# Side-chain swaps in a minibinder for glycine cleavage system H protein

The target, glycine cleavage system H protein: MPTSAGCWRSRSGTAAFPPGSSPCPSIGGRPDVSVPLDRRYTRDHEWVRLDGDEATVGITAYAAEQLGDIVFVELPDVGRALEAAQSFGVVESVKAVSDLFAPLGGEVLATNDTLVGSPELVNSDPYEGGWMIRVRVSDPGDLDELLDGPGYDAVVAPG

The starting 86-residue minibinder: GILARADTPDYYLRLVEHKGNILFLVFRKEPPRRGAQAVYTKTQPGRNVEAKRRAFEELVRRMERARFRSDEELARFMDDFFRSLQ

Folding the sequences together gives this model.
């Protein structure tokens, strides 16, 4: 296939996929009504994608939609130690200001410097280009408090 | 994007360019800041940016000396301020 690596062909609804598996994510496309299944979530609308002992963190499409057009993101310095639920930064939009909270503890390894000049990426590409920090996870037990995709969809589902 | 930012004792103030308009935004300082909504928004045409920067600076100076007992009192102050610019 000349398309995205790692995808498999979708089949009609009888496919015997492992639970939590997803079809190919769309590259540059519109997000589906549900959140990516390859990551964990907080009730405060942050997402966490794990790669070994490193975690990438951002906010969900729902959070970005609720905030409105984002005009500024403040992120921590590399090397900062974070505890779970600690504020790590701030996001400001045309109508709202919100703290950003660490979904798990760890040392900040990198921040997304592109957001300094292009904070709108958080609205347009929240799960890829809109990533915010990467951390070295200090306590894997912090993951026990995080929701999977279906659990998070239940949090944001209409009441 | 943000054109100007200021803090007063009780409020964050922002001057923002957005979709061809200039917005004056007022947020109450209340920790923690979990999605705090603007308590006042004034939208102006996107022209005469430098005049709006000067208006923003004057607004900041007035708000640094002001106390408001309610959001309604703030809104009346803001409405009067913008009326005075016309």
């Amino acid at each position: 296939m000349p398309t995205s690596a790692g995808c498999w062909r979708s089949r009609s609804g009888t496919a015997a996929f492992p639970p939590g598996s997803s079809p190919c994510p769309s590259i540059g496309g519109r997000p589906d009504v549900s959140v990516p299944l390859d990551r964990r979530y907080t009730r405060d609308h942050e997402w966490v994608r794990l790669d070994g002992d490193e975690a990438t963190v951002g906010i969900t499409a729902y959070a970005a939609e609720q905030l409105g057009d984002i005009v500024f993101v403040e992120l921590p310095d590399v090397g900062r130690a974070l505890e779970a639920a600690q504020s790590f930064g701030v996001v400001e939009s045309v109508k709202a200001v919100s703290d950003l909270f660490a979904p798990l503890g760890g040392e900040v390894l990198a921040t997304n410097d592109t957001l300094v000049g292009s904070p709108e990426l958080v609205n347009s590409d929240p799960y890829e280009g809109g990533w915010m920090i990467r951390v070295r996870v200090s306590d894997p037990g912090d993951l026990d408090e995080l929701l999977d995709g279906p659990g998070y969809d239940a949090v944001v589902a209409p009441g | 994007g943000i054109l100007a930012r200021a803090d007063t004792p009780d409020y964050y103030l922002r001057l923002v360019e957005h979709k061809g308009n200039i917005l004056f935004l007022v947020f109450r300082k209340e920790p923690p800041r979990r999605g705090a909504q603007a308590v006042y928004t004034k939208t102006q045409p996107g022209r005469n940016v430098e005049a709006k920067r000067r208006a923003f600076e004057e607004l900041v100076r007035r708000m640094e000396r002001a106390r408001f007992r309610s959001d309604e009192e703030l809104a009346r102050f803001m409405d009067d301020f913008f009326r005075s610019l016309q």

The target site is a patch of strands and loops. Its hydrophobic residues include Val71, Phe72, Val94 and Val97, with the acidic Asp69, Glu92 and Asp99 alongside. The binder lays three strands over this patch, while a loop running through its residues 33 to 38 forms backbone hydrogen bonds along target Lys95 to Asp99.

Each mutant is compared with the baseline, the best design so far. All structures and outcomes here come from a computational model, not from experiments.

## Arg14 to Tyr

What happens when binder Arg14 becomes Tyr?

Prediction: The swap is expected to hurt badly.

Arg14, on the binder's second strand, forms a salt bridge with target Glu92. Tyrosine has no positive charge to offer, and the model finds no reliable placement for the mutant. Losing the charge pair is a likely cause.

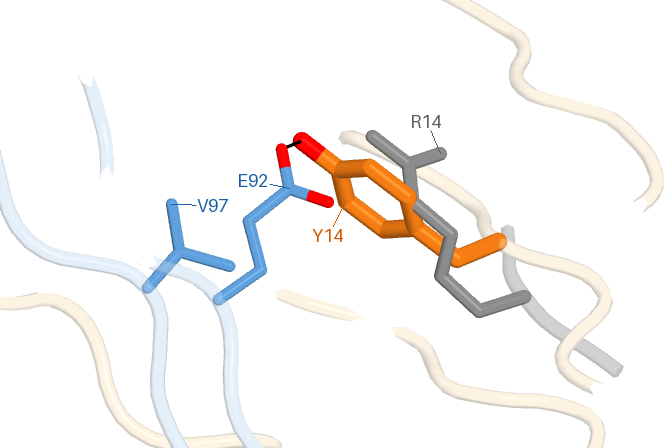
Binder Arg14 (gray, old) to Tyr (orange, new), with target Glu92 and Val97 in blue. Here and below, any dashes link polar atoms that lie close in one sampled model; the text counts only contacts that most of the models share.

## Lys19 to Tyr

How does Tyr fare in place of binder Lys19?

Prediction: Predicted affinity is essentially unchanged.

This loop lysine makes a salt bridge with target Asp69, which tyrosine only grazes. Elsewhere, binder Tyr12 gains contact with target Val97. The bridge may be dispensable, or the new contact may offset its loss. The baseline keeps Lys19.

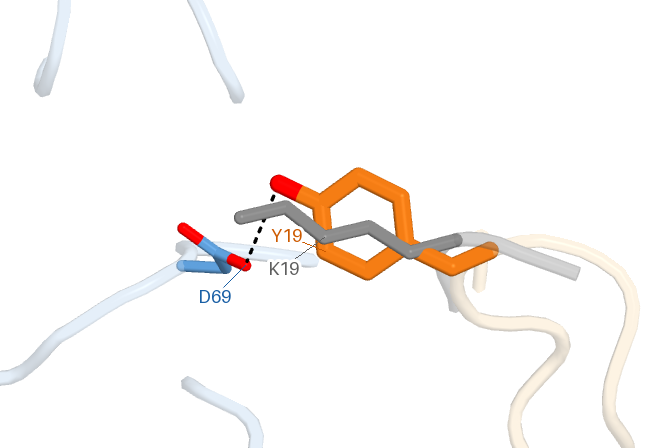
Binder Lys19 to Tyr, beside target Asp69.

## Leu25 to Tyr

What if binder Leu25, on the third strand, becomes Tyr?

Prediction: The predicted effect is strongly negative.

Leucine rests against target Val94, pairing two aliphatic side chains. With tyrosine, the binder's position becomes uncertain, perhaps because the larger, rigid ring does not fit.

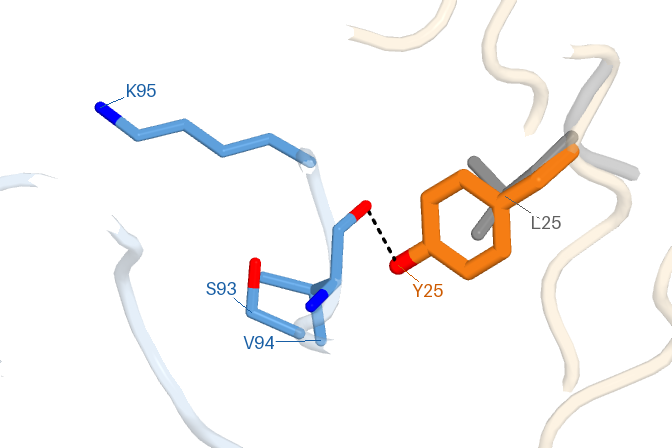
Binder Leu25 to Tyr, with target Ser93, Val94 and Lys95.

## Leu23 to Phe

What does swapping binder Leu23 to Phe do?

Prediction: It is computed to be about neutral.

Leu23 also meets target Val94 from the third strand, whereas phenylalanine hardly reaches it. Binder Arg33 gains packing against target Ser98 and Asp99, and binder Arg34 stops packing against target Asp44. These shifts may balance out, and the swap is not kept.

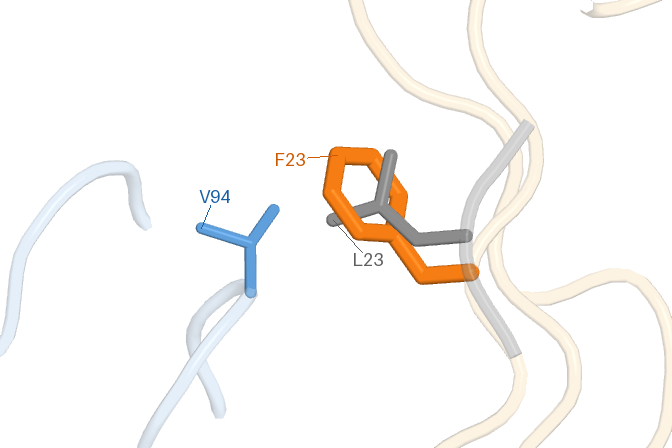
Binder Leu23 to Phe, next to target Val94.

## Arg33 to Ile

What comes of changing binder Arg33 to Ile?

Prediction: Expected affinity stays about level.

This loop arginine shares a backbone hydrogen bond with target Asp99, while isoleucine only brushes that residue. Binder Arg34 also loses its packing against target Asp44. Neither contact appears essential in this baseline, which stays as it is.

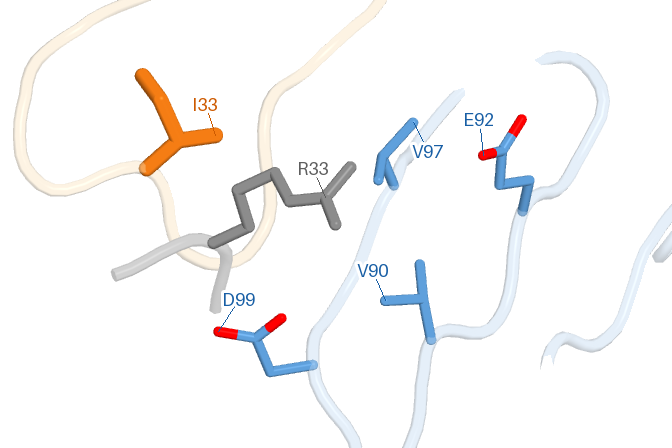
Binder Arg33 to Ile, with target Val90, Glu92, Val97 and Asp99.

## Leu25 to Phe

How does the binder respond when Leu25 becomes Phe?

Prediction: Predicted affinity decreases sharply.

Where leucine sits against target Val94, the mutant yields no trustworthy complex. Phenylalanine lacks tyrosine's hydroxyl yet fares similarly, which points to the ring's size or shape as the problem.

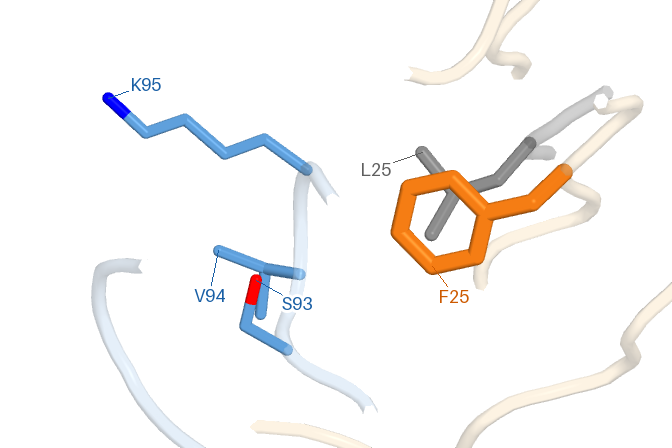
Binder Leu25 to Phe, near target Ser93, Val94 and Lys95.

## Arg14 to Phe

What about Phe in place of binder Arg14?

Prediction: This is computed to be highly unfavorable.

Phenylalanine cannot form the salt bridge with target Glu92, and the model cannot settle on a binding arrangement. Both swaps here remove a charge and add a ring, so either could contribute.

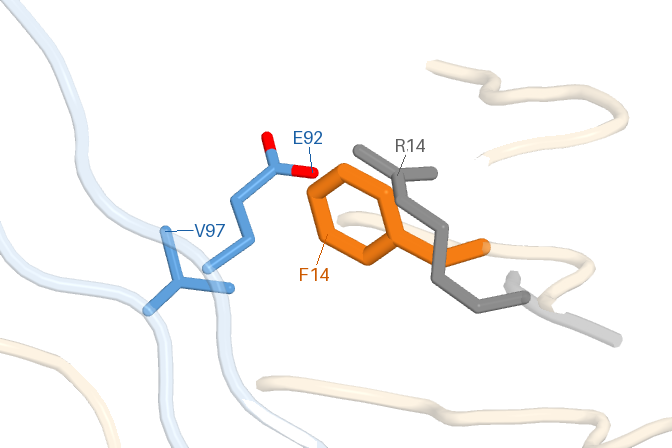
Binder Arg14 to Phe, with target Glu92 and Val97.

## Arg5 to Glu

What follows from turning binder Arg5 into Glu?

Prediction: A large decrease in affinity is predicted.

From the first strand, Arg5 lies against target Phe72 and pairs with target Glu92. Glutamate would bring a negative charge toward that acid, and repulsion plausibly explains why no convincing complex emerges.

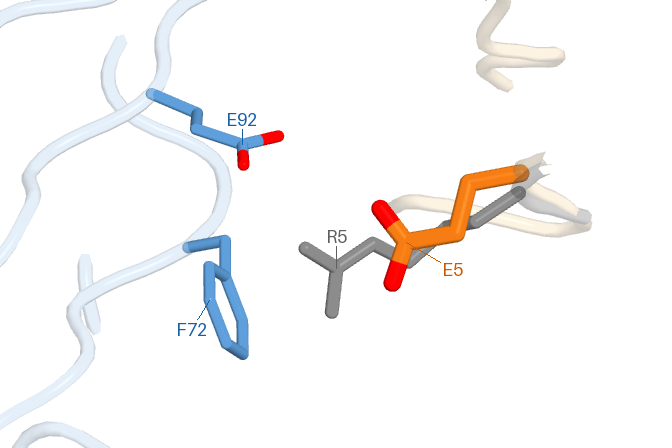
Binder Arg5 to Glu, overlaid on the baseline's pose, with target Phe72 and Glu92.

## Leu23 to Trp

How does Trp do in place of binder Leu23?

Prediction: The swap is expected to make little difference.

Tryptophan keeps leucine's contact with target Val94. Binder Arg34 trades packing against target Asp44 and Phe101 for a hydrogen bond to Ser87 and a salt bridge with Asp99. Position 23 seems to have more room than position 25, but the extra bulk earns nothing, and Leu23 stays.

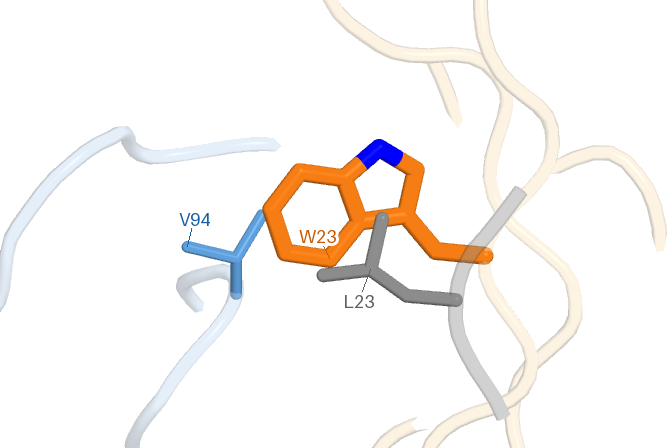
Binder Leu23 to Trp, beside target Val94.

## Leu13 to Ile

What happens if binder Leu13, on the second strand, becomes Ile?

Prediction: The swap is expected to help.

Neither residue makes lasting contact with the target. Elsewhere, binder Tyr12 gains packing against target Val97, and binder Arg34 gives up packing against target Asp44 and Phe101 while gaining a salt bridge with Asp99. Similar shifts occur in neutral mutants, so the contacts do not clearly explain the gain. Beta-branched residues like isoleucine suit strands, so it may steady the binder's sheet. This mutant becomes the baseline.

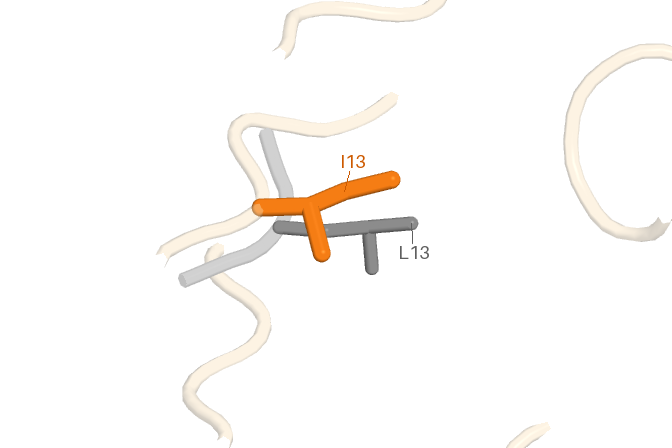
Binder Leu13 to Ile, with no target residue near enough to show.

## Ala36 to Trp

What is the effect of changing binder Ala36 to Trp?

Prediction: The predicted effect is negative.

Both residues hold the loop's backbone hydrogen bond to target Val97. Binder Tyr12 gains contacts with target Glu92, while binder Arg34 moves its salt bridge from target Asp99 to Asp44. The big ring adds no contact of its own and may disturb the loop. Ala36 stays.

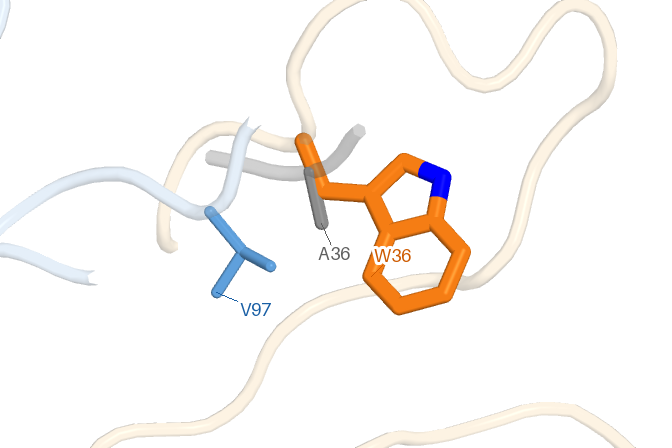
Binder Ala36 to Trp, next to target Val97.

## Ala38 to Gln

What if binder Ala38, in the same loop, becomes Gln?

Prediction: Computed affinity hardly moves.

Glutamine retains alanine's backbone hydrogen bond and packing with target Lys95, and adds a hydrogen bond to the backbone of target Val94. Binder Phe27 takes over from Leu23 against that valine, and the backbone of binder Gly35 bonds to target Asp99. New hydrogen bonds often just replace bonds to water, which may be the case here. The swap is not carried forward.

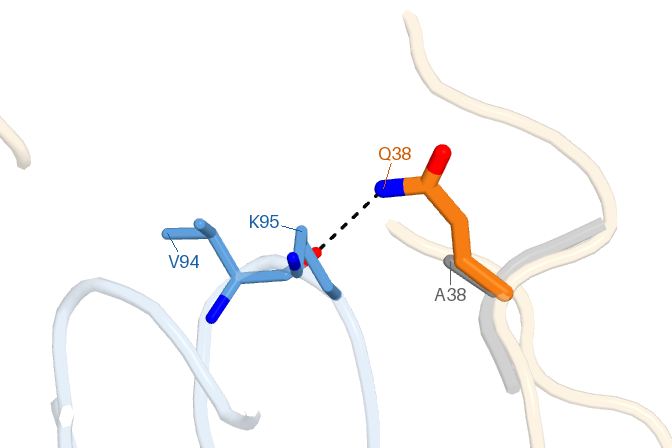
Binder Ala38 to Gln, with target Val94 and Lys95.

## Arg34 to Tyr

How does swapping binder Arg34 to Tyr turn out?

Prediction: It is computed to be unfavorable.

In the baseline, Arg34 engages target Asp99 through packing, a backbone hydrogen bond and a salt bridge. Tyrosine merely skims target Asp99 and Phe101, and binder Val16 and Leu23 lose contact with target Val71 and Val94, respectively. Arginine, which stays, probably suits this acidic edge better.

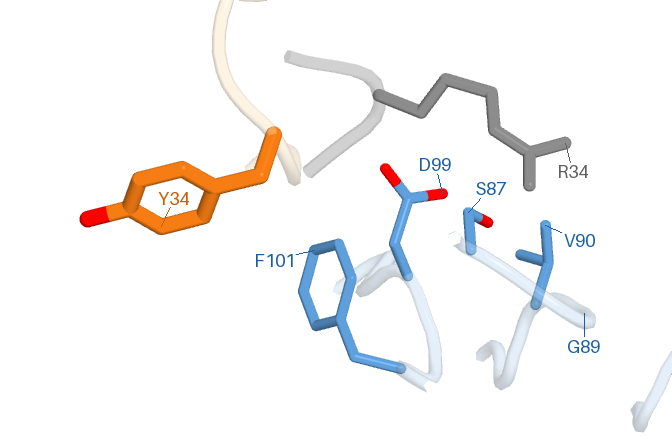
Binder Arg34 to Tyr, with target Ser87, Gly89, Val90, Asp99 and Phe101.

## Gly35 to Ile

What does Ile do in place of binder Gly35?

Prediction: Predicted affinity falls steeply.

Glycine makes only light contact with target Val97, Ser98 and Asp99, yet the mutant cannot be placed with any certainty. The loop may need glycine's backbone freedom, or may pass too close to the target for a branched side chain.

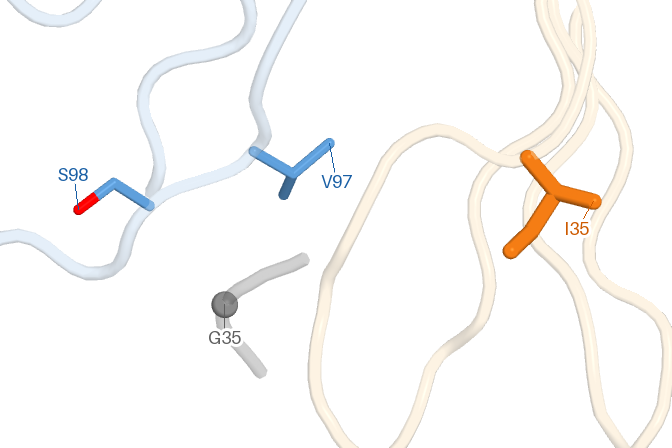
Binder Gly35 to Ile, overlaid on the baseline's pose, with target Val97 and Ser98.

## Ala36 to Arg

What results when binder Ala36 becomes Arg?

Prediction: The swap is expected to hurt a great deal.

Arginine keeps the backbone bond to target Val97, adds packing there, and pairs with target Asp99. Its loop neighbors gain contacts too. However, binder Arg34 loses its own bridge to Asp99, and binder Val16 and Leu23 come away from target Val71 and Val94. The loop's gains may come at the cost of how the sheet sits.

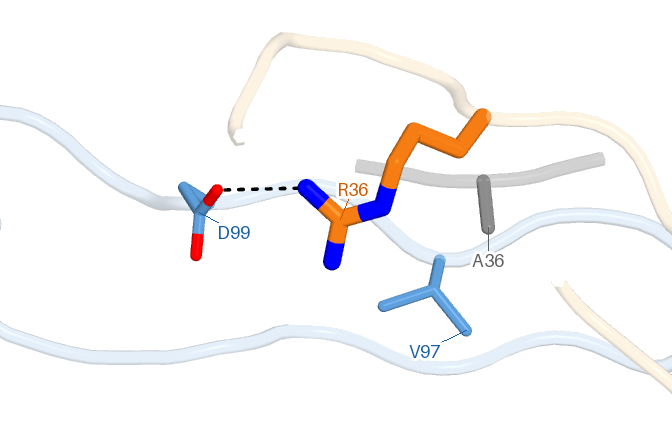
Binder Ala36 to Arg, with target Val97 and Asp99.

## Tyr12 to Leu

How does binder Tyr12 to Leu, on the second strand, fare?

Prediction: Predicted affinity increases.

Both side chains lie against target Val97, and no other contact changes, so the contacts alone leave the gain unexplained. Leucine may fit the valine more comfortably, with no hydroxyl to accommodate. The new baseline carries both Leu12 and Ile13.

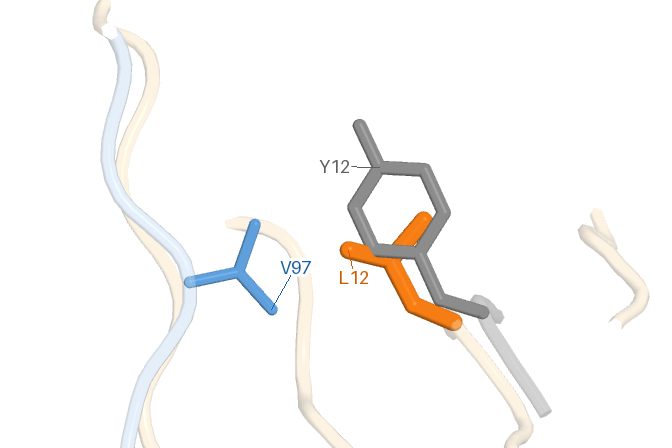
Binder Tyr12 to Leu, beside target Val97.

## Arg33 to Ile, with Leu12 and Ile13

What does binder Arg33 to Ile do in this baseline?

Prediction: Here the predicted effect is negative.

Neither residue holds a steady contact with the target, so the interface offers no direct explanation. The same swap is neutral in the starting design, suggesting that its effect depends on the surrounding sequence. Arg33 stays.

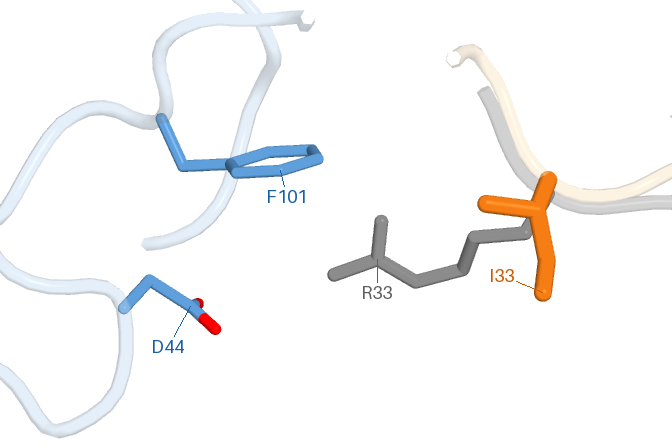
Binder Arg33 to Ile, with target Asp44 and Phe101.

## The final design: Tyr12 to Leu and Leu13 to Ile

The best design overall: GILARADTPDYLIRLVEHKGNILFLVFRKEPPRRGAQAVYTKTQPGRNVEAKRRAFEELVRRMERARFRSDEELARFMDDFFRSLQ

With these two swaps, it is computed to be far more favorable than the start, and its interface is modelled with confidence.

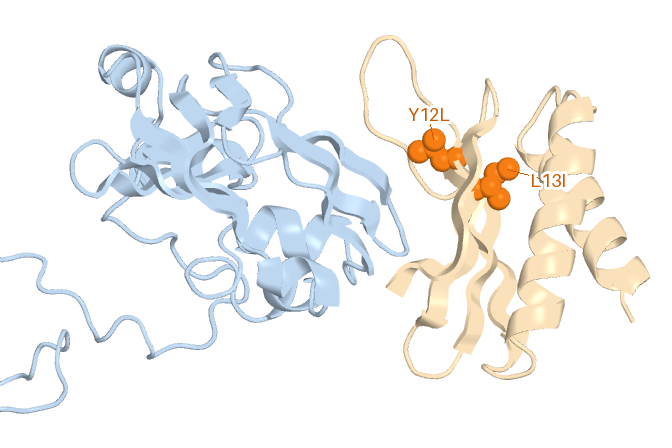
The final complex, with the target in pale blue, the binder in pale orange, and the swapped Leu12 and Ile13 side chains as orange spheres.

## What this target wants from a binder

The predictions favor a well-fitted hydrophobic sheet. Binder Ile2 covers target Phe72, Val16 covers target Val71, Leu23 meets target Val94, and Leu12 and Phe27 meet target Val97. Binder position 13 prefers Ile to Leu despite making no steady contact. Aromatic rings are tolerated at position 23 but best avoided at 25, even though Leu25 is not a steady contact in the final complex.

They also favor positive charge facing the target's acids, above all binder Arg5 and Arg14 at target Glu92. Avoid an acid at 5 or an aromatic ring at 14, and keep Arg34 near target Asp99. Binder His18 and Lys19 engage target Asp69, though Lys19 can give way to Tyr at little predicted cost.

In the binder's loop, positions 36 and 38 hold target Val97 and Lys95 through backbone hydrogen bonds. Position 38 accepts Ala or Gln, and Arg33 is worth keeping. At Gly35 and Ala36, the predictions favor staying small, even when a bulkier side chain adds contacts.